# Shaping a minibinder against a Mycobacteroides ESAT-6-like protein

A tryptophan on a loop between helices marks the binding site of this ESAT-6-like protein from Mycobacteroides. The flanking helices offer a largely hydrophobic stripe ending in a cluster of histidines.

Target: MADQRLRVSTTALEQGARELRQHHRTIETAVTEIHRRAEALRSVWTGAAANDAATAWDDLRKALTSHLDALSEHAELLSKTATLHAHQEELTTQAIDSTNS

Starting three-helix binder: MAKVLKLLKKASKISTSSLESLIKAMKVLLDLLEELVDVMVEQGKDLSKEDKKELKELQKIVKKEVKKIRKEIKKKENN

Folding the sequences together gives this model.
Amino acid sequence: MADQRLRVSTTALEQGARELRQHHRTIETAVTEIHRRAEALRSVWTGAAANDAATAWDDLRKALTSHLDALSEHAELLSKTATLHAHQEELTTQAIDSTNS
Amino acid sequence: MAKVLKLLKKASKISTSSLESLIKAMKVLLDLLEELVDVMVEQGKDLSKEDKKELKELQKIVKKEVKKIRKEIKKKENN
């Protein structure tokens, strides 16, 4: 029971990290493509409304990038937690063996 | 435009300390991205036909990319 529950938890953490990294790549690719086209538009659209739109896009891009960085950090924490959880279980097994000696 | 910028500043302050908060913040940011491009199209209605076409193409790309991201999120929930 405990070993089965532990294996499921570690697998879930690693699956979660992989899914977060996939989401990160998907969003990053989308932001990059949108940015490329927004920059092309900026070269032909000028005036007060165009300047407001460029400012709004720049602020939105910064917010998306900041949250992408946070997403990447969370994925890394999930991976590290899964590794530490597996390592802690190994140390617990070794401690039990030492006590019986 | 001013409304979008105000909501964006509020959304950028959503906590990133938990996975659910991060996903909630990203969903809000995606909604704002769609709103921004819709406002841009409305504000660009006096542009030349060529420039309006480019602006509407940007709108199409944004909606396509946002749809892909939302589909990816729903895939996780269906498993």
């Amino acid at each position: 029971m405990a070993d089965q529950r532990l294996r499921v938890s570690t697998t879930a953490l690693e699956q979660g990290a992989r899914e977060l990294r996939q989401h990160h790549r998907t969003i990053e690719t989308a932001v990059t493509e949108i940015h490329r086209r927004a920059e092309a538009l900026r070269s032909v659209w000028t005036g007060a409304a165009a300047n407001d739109a460029a400012t709004a896009w720049d602020d939105l891009r910064k917010a998306l990038t900041s949250h992408l960085d946070a997403l990447s950090e969370h994925a890394e924490l999930l991976s590290k937690t899964a590794t530490l959880h597996a390592h802690q279980e190994e140390l617990t097994t070794q401690a039990i063996d030492s006590t019986n000696s | 435009m001013a409304k979008v910028l105000k909501l964006l500043k509020k959304a950028s302050k959503i906590s990133t300390s938990s996975l659910e908060s991060l996903i909630k913040a990203m969903k809000v940011l995606l909604d704002l991205l769609e709103e921004l491009v819709d406002v841009m199209v409305e504000q660009g209605k006096d542009l030349s036909k060529e420039d309006k076409k480019e602006l509407k193409e940007l709108q199409k790309i944004v909606k396509k990319e946002v749809k892909k991201i939302r589909k990816e999120i729903k895939k996780k929930e269906n498993n």

Every structure and outcome here is computed, and none is measured at the bench. Each design swaps binder residues in the baseline, the best design so far.

## Design 1: L to G at position 19, M to F at 26, I to R at 73, K to L at 76

Q: In helix 2, binder L19 touches target L20, and M26 touches target I27 and H67. In helix 3, I73 grazes target H23, and K76 salt-bridges target E19. Would these swaps hurt binding?

A: No, they are predicted to help, and all carry forward. G19 only brushes target H74, F26 and R73 keep their predecessors' partners, and L76 rests against target E19 and H23. Added packing may outweigh the lost salt bridge, but no swap can be credited alone.

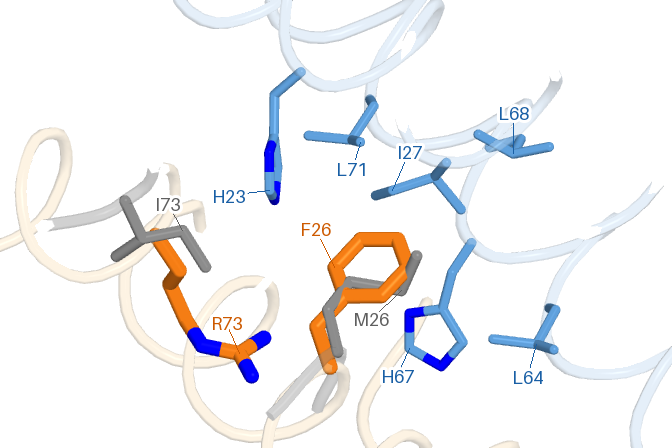
M to F at 26 and I to R at 73 near target H23, I27 and H67, with old side chains gray, new ones orange and target residues blue. Dashes in these pictures mark polar contacts in a single prediction; the text counts only contacts that most of the models share.

## Design 2: L to Y at position 8, L to M at 33, E to T at 72, N to Y at 79

Q: Binder L8 meets target D59 and L60, L33 meets target W57 and L60, E72 hydrogen-bonds to target H23 and T26, and N79 grazes target E19. Should I expect a boost in binding?

A: No, expect a steep decline. The binder cannot be placed reliably. Reshaping the leucines around target L60 may spoil the fit.

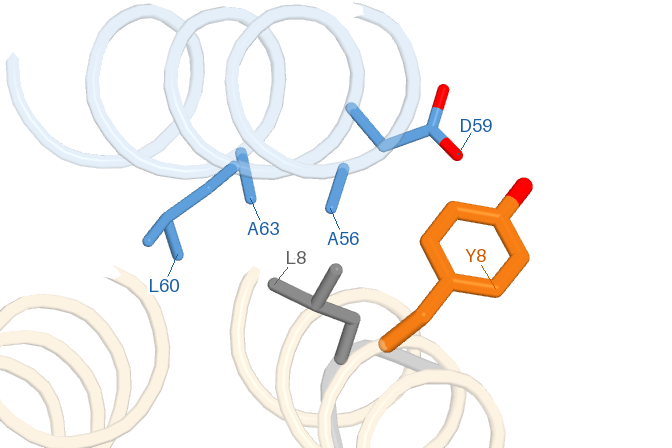
L to Y at 8, overlaid on the earlier pose near target D59 and L60.

## Design 3: V to K at position 62

Q: Binder V62, in helix 3, sits against target I34. Is this swap affinity-enhancing, affinity-reducing or affinity-neutral?

A: Strongly affinity-reducing, by prediction, with no dependable arrangement of the complex. Lysine probably puts a charge where hydrophobic packing shuts out water.

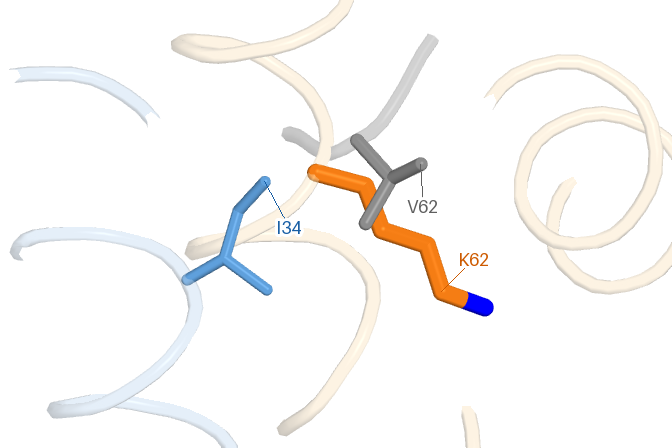
V to K at 62, overlaid on the earlier pose beside target I34.

## Design 4: L to Y at positions 8 and 33, G to T at 19, E to L at 65

Q: Binder L8 and L33 share target L60, G19 skims target H74, and E65 lies against target A30. What is the verdict: tighter, looser or the same?

A: Much looser, the model predicts, and the placement is uncertain. The bulky tyrosines may crowd a surface that suits leucine, though neither is tested alone.

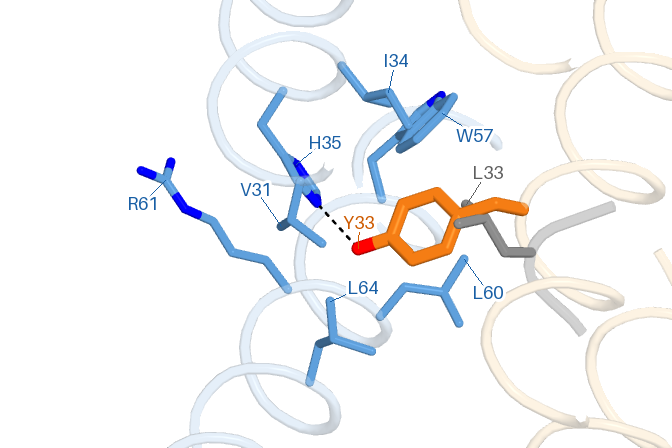
L to Y at 33 among target I34, W57 and L60.

## Design 5: L to I at position 32

Q: Binder L32, in helix 2, just reaches target L60. My colleague thinks this variant binds more poorly than the baseline. Is that true?

A: No, it is predicted to bind more strongly, and it becomes the baseline. Isoleucine touches target L60 just as lightly, so the contacts do not explain the gain.

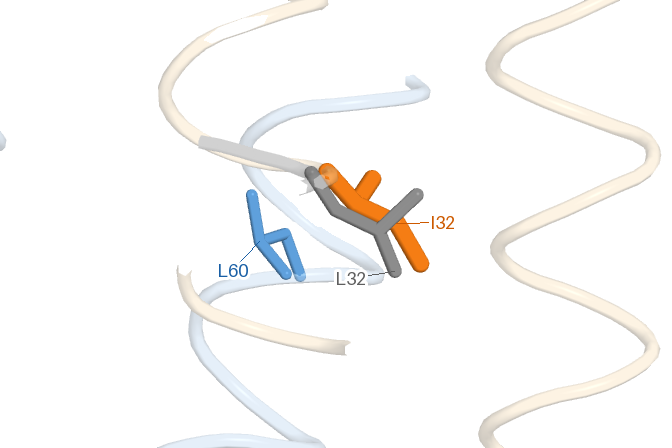
L to I at 32 beside target L60.

## Design 6: L to S at position 29, L to I at 36, K to L at 68, E to Y at 72

Q: Binder L29 nestles among target L60, A63, L64 and H67, and L36 meets target A56 and W57. Binder K68 and E72 touch target T26, with E72 also bonding to target H23. Would these swaps hurt binding?

A: Yes, they are predicted to hurt badly, leaving no trustworthy complex. Small, polar serine in a hydrophobic niche is a plausible cause.

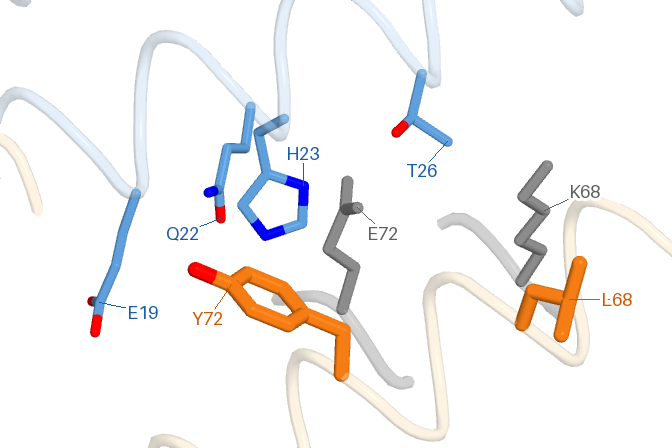
E to Y at 72 and K to L at 68 near target H23 and T26.

## Design 7: L to E at position 33

Q: Binder L33, midway along helix 2, presses on target W57 and L60. Should I expect glutamate to boost binding?

A: No, expect a large drop. The binder finds no convincing position, probably because burying a carboxylate against tryptophan and leucine strips away its water without supplying a countercharge.

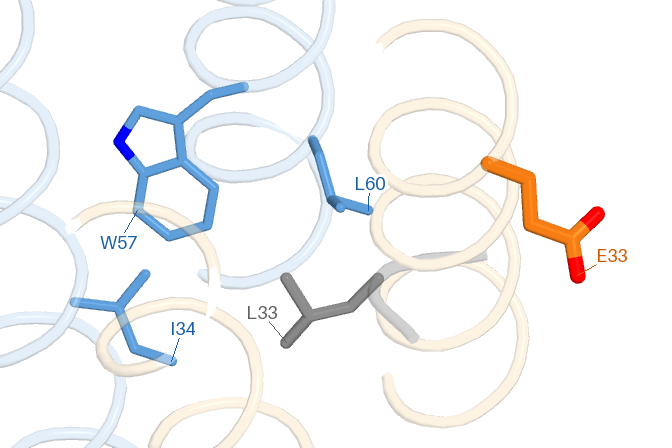
L to E at 33, overlaid on the earlier pose near target I34, W57 and L60.

## Design 8: L to F at position 5

Q: Binder L5, in helix 1, contacts target A56. How would you categorise this swap's effect on affinity?

A: Affinity-enhancing in the prediction, so it joins the baseline. F5 spreads across target D52, T55 and A56, while binder L8 loses target D59. The broader ring likely covers more of the helix surface.

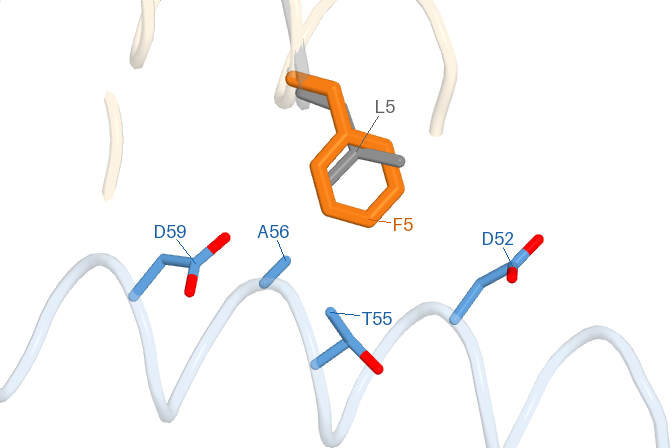
L to F at 5 near target D52, T55 and A56.

## Design 9: F to L at positions 5 and 26, L to W at 22, L to M at 55

Q: Binder F5 covers the patch around target A56, L22 and F26 both reach target H67 and L71, and L55 meets target L41 and W45. Tighter, looser or the same?

A: Far looser, as modelled. L5 loses target T55, W22 keeps only target L71, and L26 keeps only target H67 and L68. M55 moves to target R37. Thinner packing along the interface probably accounts for the fall.

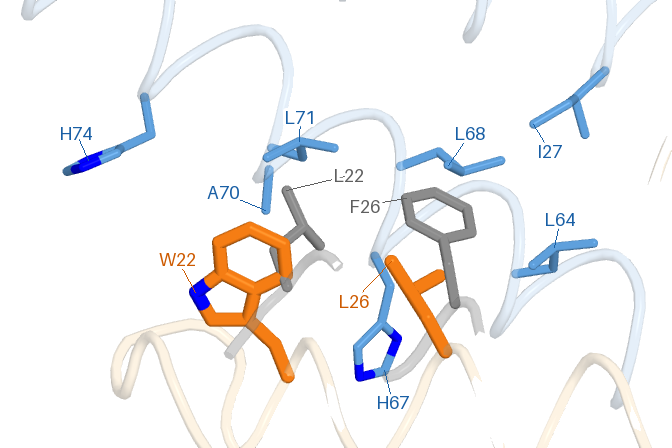
F to L at 26 and L to W at 22 around target H67 and L71.

## Design 10: I to M at position 61, I to E at 69

Q: In helix 3, binder I61 leans on target R37, and I69 on target I27. Is my colleague right to expect poorer binding?

A: Yes, predicted binding is much poorer, with no reliable docking. A charge facing target I27 is the likelier culprit, though methionine may contribute.

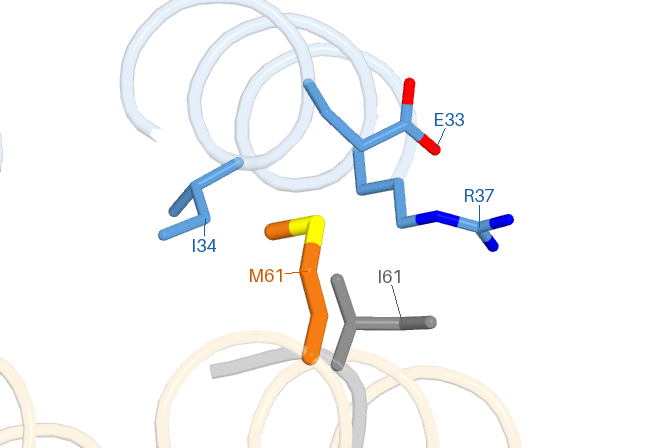
I to M at 61, overlaid on the earlier pose near target E33, I34 and R37.

## Design 11: V to R at position 4, M to S at 40, L to A at 47, E to D at 65

Q: Binder V4 grazes target A56, M40 touches target W45 and A53, loop residue L47 also touches target W45, and E65 meets target A30. Would these swaps hurt how the binder sticks?

A: Yes, severe harm is predicted, and the binder's position is unresolved. Shortening residues 40 and 47 may uncover the target's loop tryptophan.

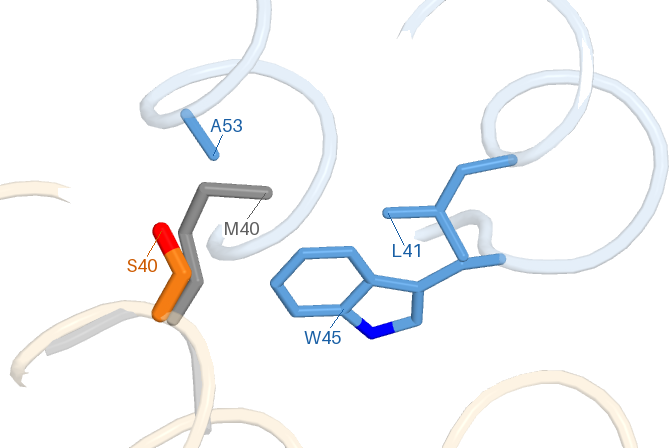
M to S at 40, overlaid on the earlier pose near target L41, W45 and A53.

## Design 12: F to E at position 26, I to A at 32

Q: Binder F26 lies among target I27, L64, H67, L68 and L71, while I32 skims target L60. Should I expect a boost?

A: Yes, a boost is predicted, and both swaps enter the baseline. E26 hydrogen-bonds to target H23 and H67, and A32 remains peripheral. Histidines can donate hydrogen bonds to a carboxylate, which may repay the lost packing, although alanine's share is unknown.

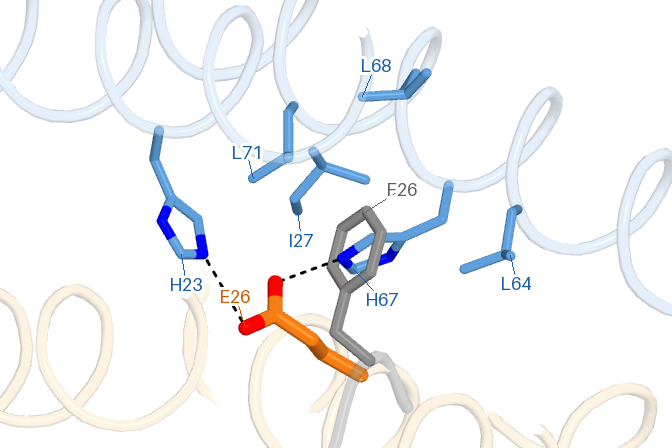
F to E at 26 near target H23, I27 and H67.

## Design 13: E to V at position 26

Q: Binder E26 bridges target H23 and H67. Is valine affinity-enhancing, affinity-reducing or affinity-neutral?

A: Affinity-reducing, as computed. V26 settles against target I27, and binder A25, L29 and A32 gain packing. Apparently this cannot replace the hydrogen bonds to the histidines.

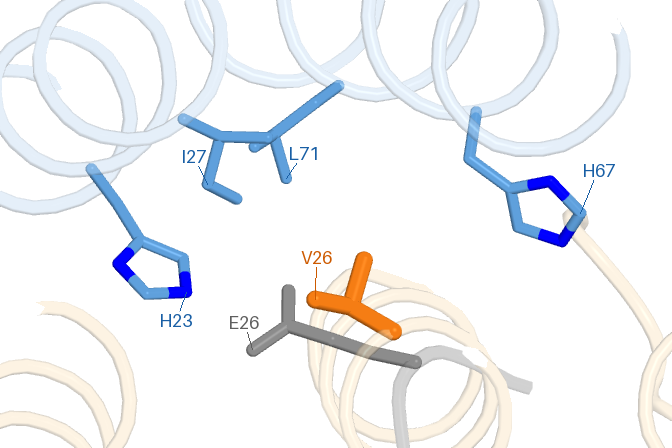
E to V at 26 near target H23, I27 and H67.

## Design 14: S to Y at position 18, E to S at 26, L to T at 55, N to R at 79

Q: Binder loop residues S18 and N79 brush target H74 and E19 respectively. Binder E26 bonds to target H23 and H67, and L55 covers target W45. What is your verdict on binding?

A: Much looser, by prediction. Y18 rests on target H74 and S26 retains the histidine bonds, but T55 leaves target W45 and R79 has no lasting partner. The binder shifts and its M1 lifts off. Lost cover for the tryptophan may contribute.

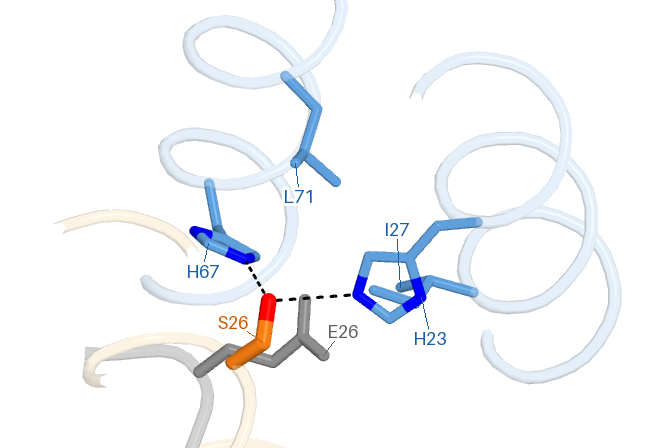
E to S at 26 near target H23 and H67.

## Design 15: E to S at position 72

Q: Binder E72, in helix 3, hydrogen-bonds to target H23 and T26. My colleague thinks the serine variant binds more poorly. Do you agree?

A: No, predicted binding is comparable, and the baseline keeps E72. S72 still bonds to target H23, suggesting that the link to target T26 is dispensable.

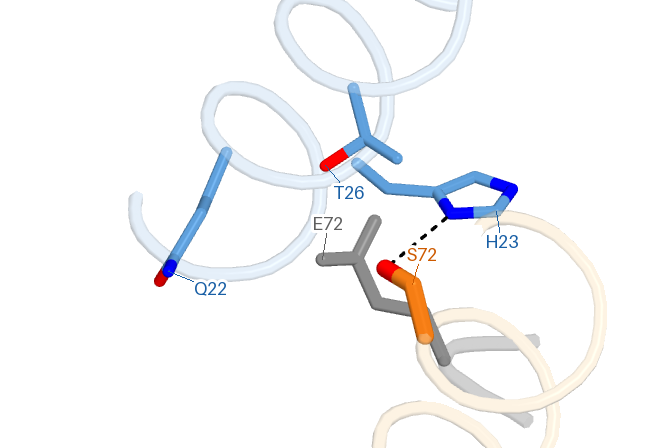
E to S at 72 near target Q22, H23 and T26.

## Design 16: F to L at position 5, S to F at 18

Q: Binder F5 now touches target T55 and A56, and S18 grazes target H74. Would these swaps hurt binding?

A: No, little effect is predicted, and neither is kept. L5 makes no stable contact, and F18 only skims target H74. Given design 8, the ring at position 5 may matter less in this baseline, or F18 may compensate. The contacts do not settle it.

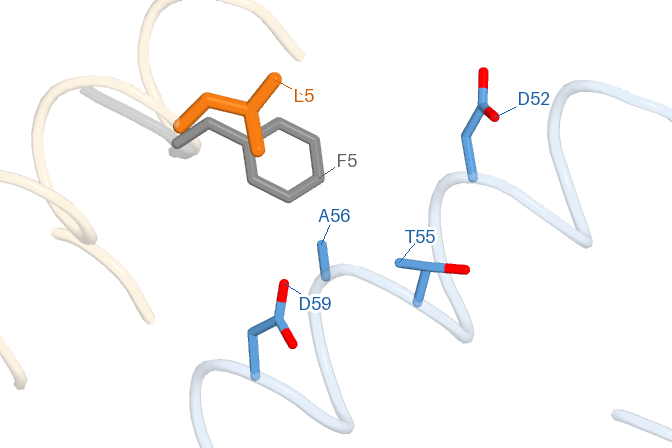
F to L at 5 near target T55 and A56.

## Design 17: E to S at position 26

Q: Binder E26 links target H23 and H67. Should I expect serine alone to boost binding?

A: No, expect a decline. S26 touches target H67 without the hydrogen bonds. Serine does form them in the shifted complex of design 14, so it may be too short to hold them from the baseline's position.

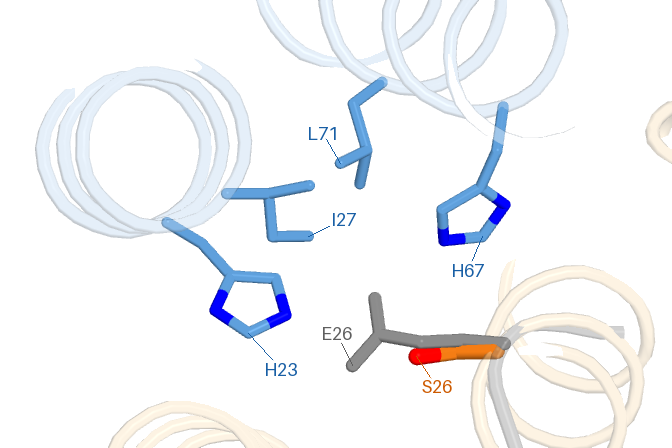
E to S at 26 among target H23, I27, H67 and L71.

## What this target wants

Design 12 is best overall, ranking far above the start with a confidently predicted interface. It differs from the start at binder F5, G19, E26, A32, R73 and L76.

Final binder: MAKVFKLLKKASKISTSSGESLIKAEKVLLDALEELVDVMVEQGKDLSKEDKKELKELQKIVKKEVKKIRKERKKLENN

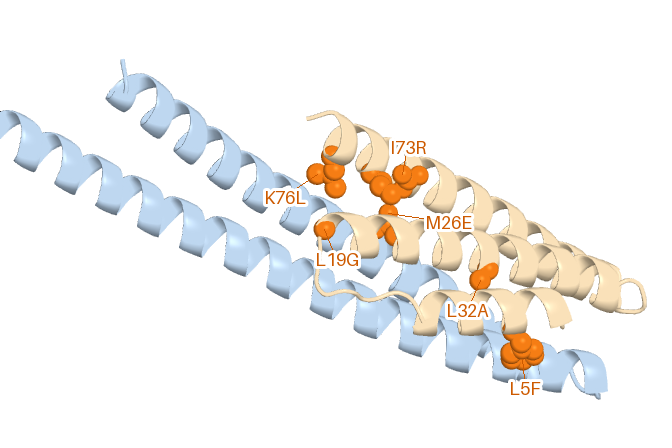
The final complex, with the target pale blue, the binder pale orange and side chains that differ from the start as orange spheres.

The predictions favor a continuous hydrophobic face. The clearest cases are binder L33 against target W57 and L60, and binder V62 against target I34. Grouped swaps more tentatively support keeping binder L8, L22, L29, L36 and I69, along with M40, L47 and L55 around target W45. Phenylalanine at binder position 5 helps in at least one setting.

At the histidines, the predictions favor polar partners. Glutamate at binder position 26 spans target H23 and H67 and outranks valine and serine, while position 72 accepts glutamate or serine. They disfavor charges on the hydrophobic stripe and, less certainly, tyrosines beside target L60 or shortened side chains around target W45.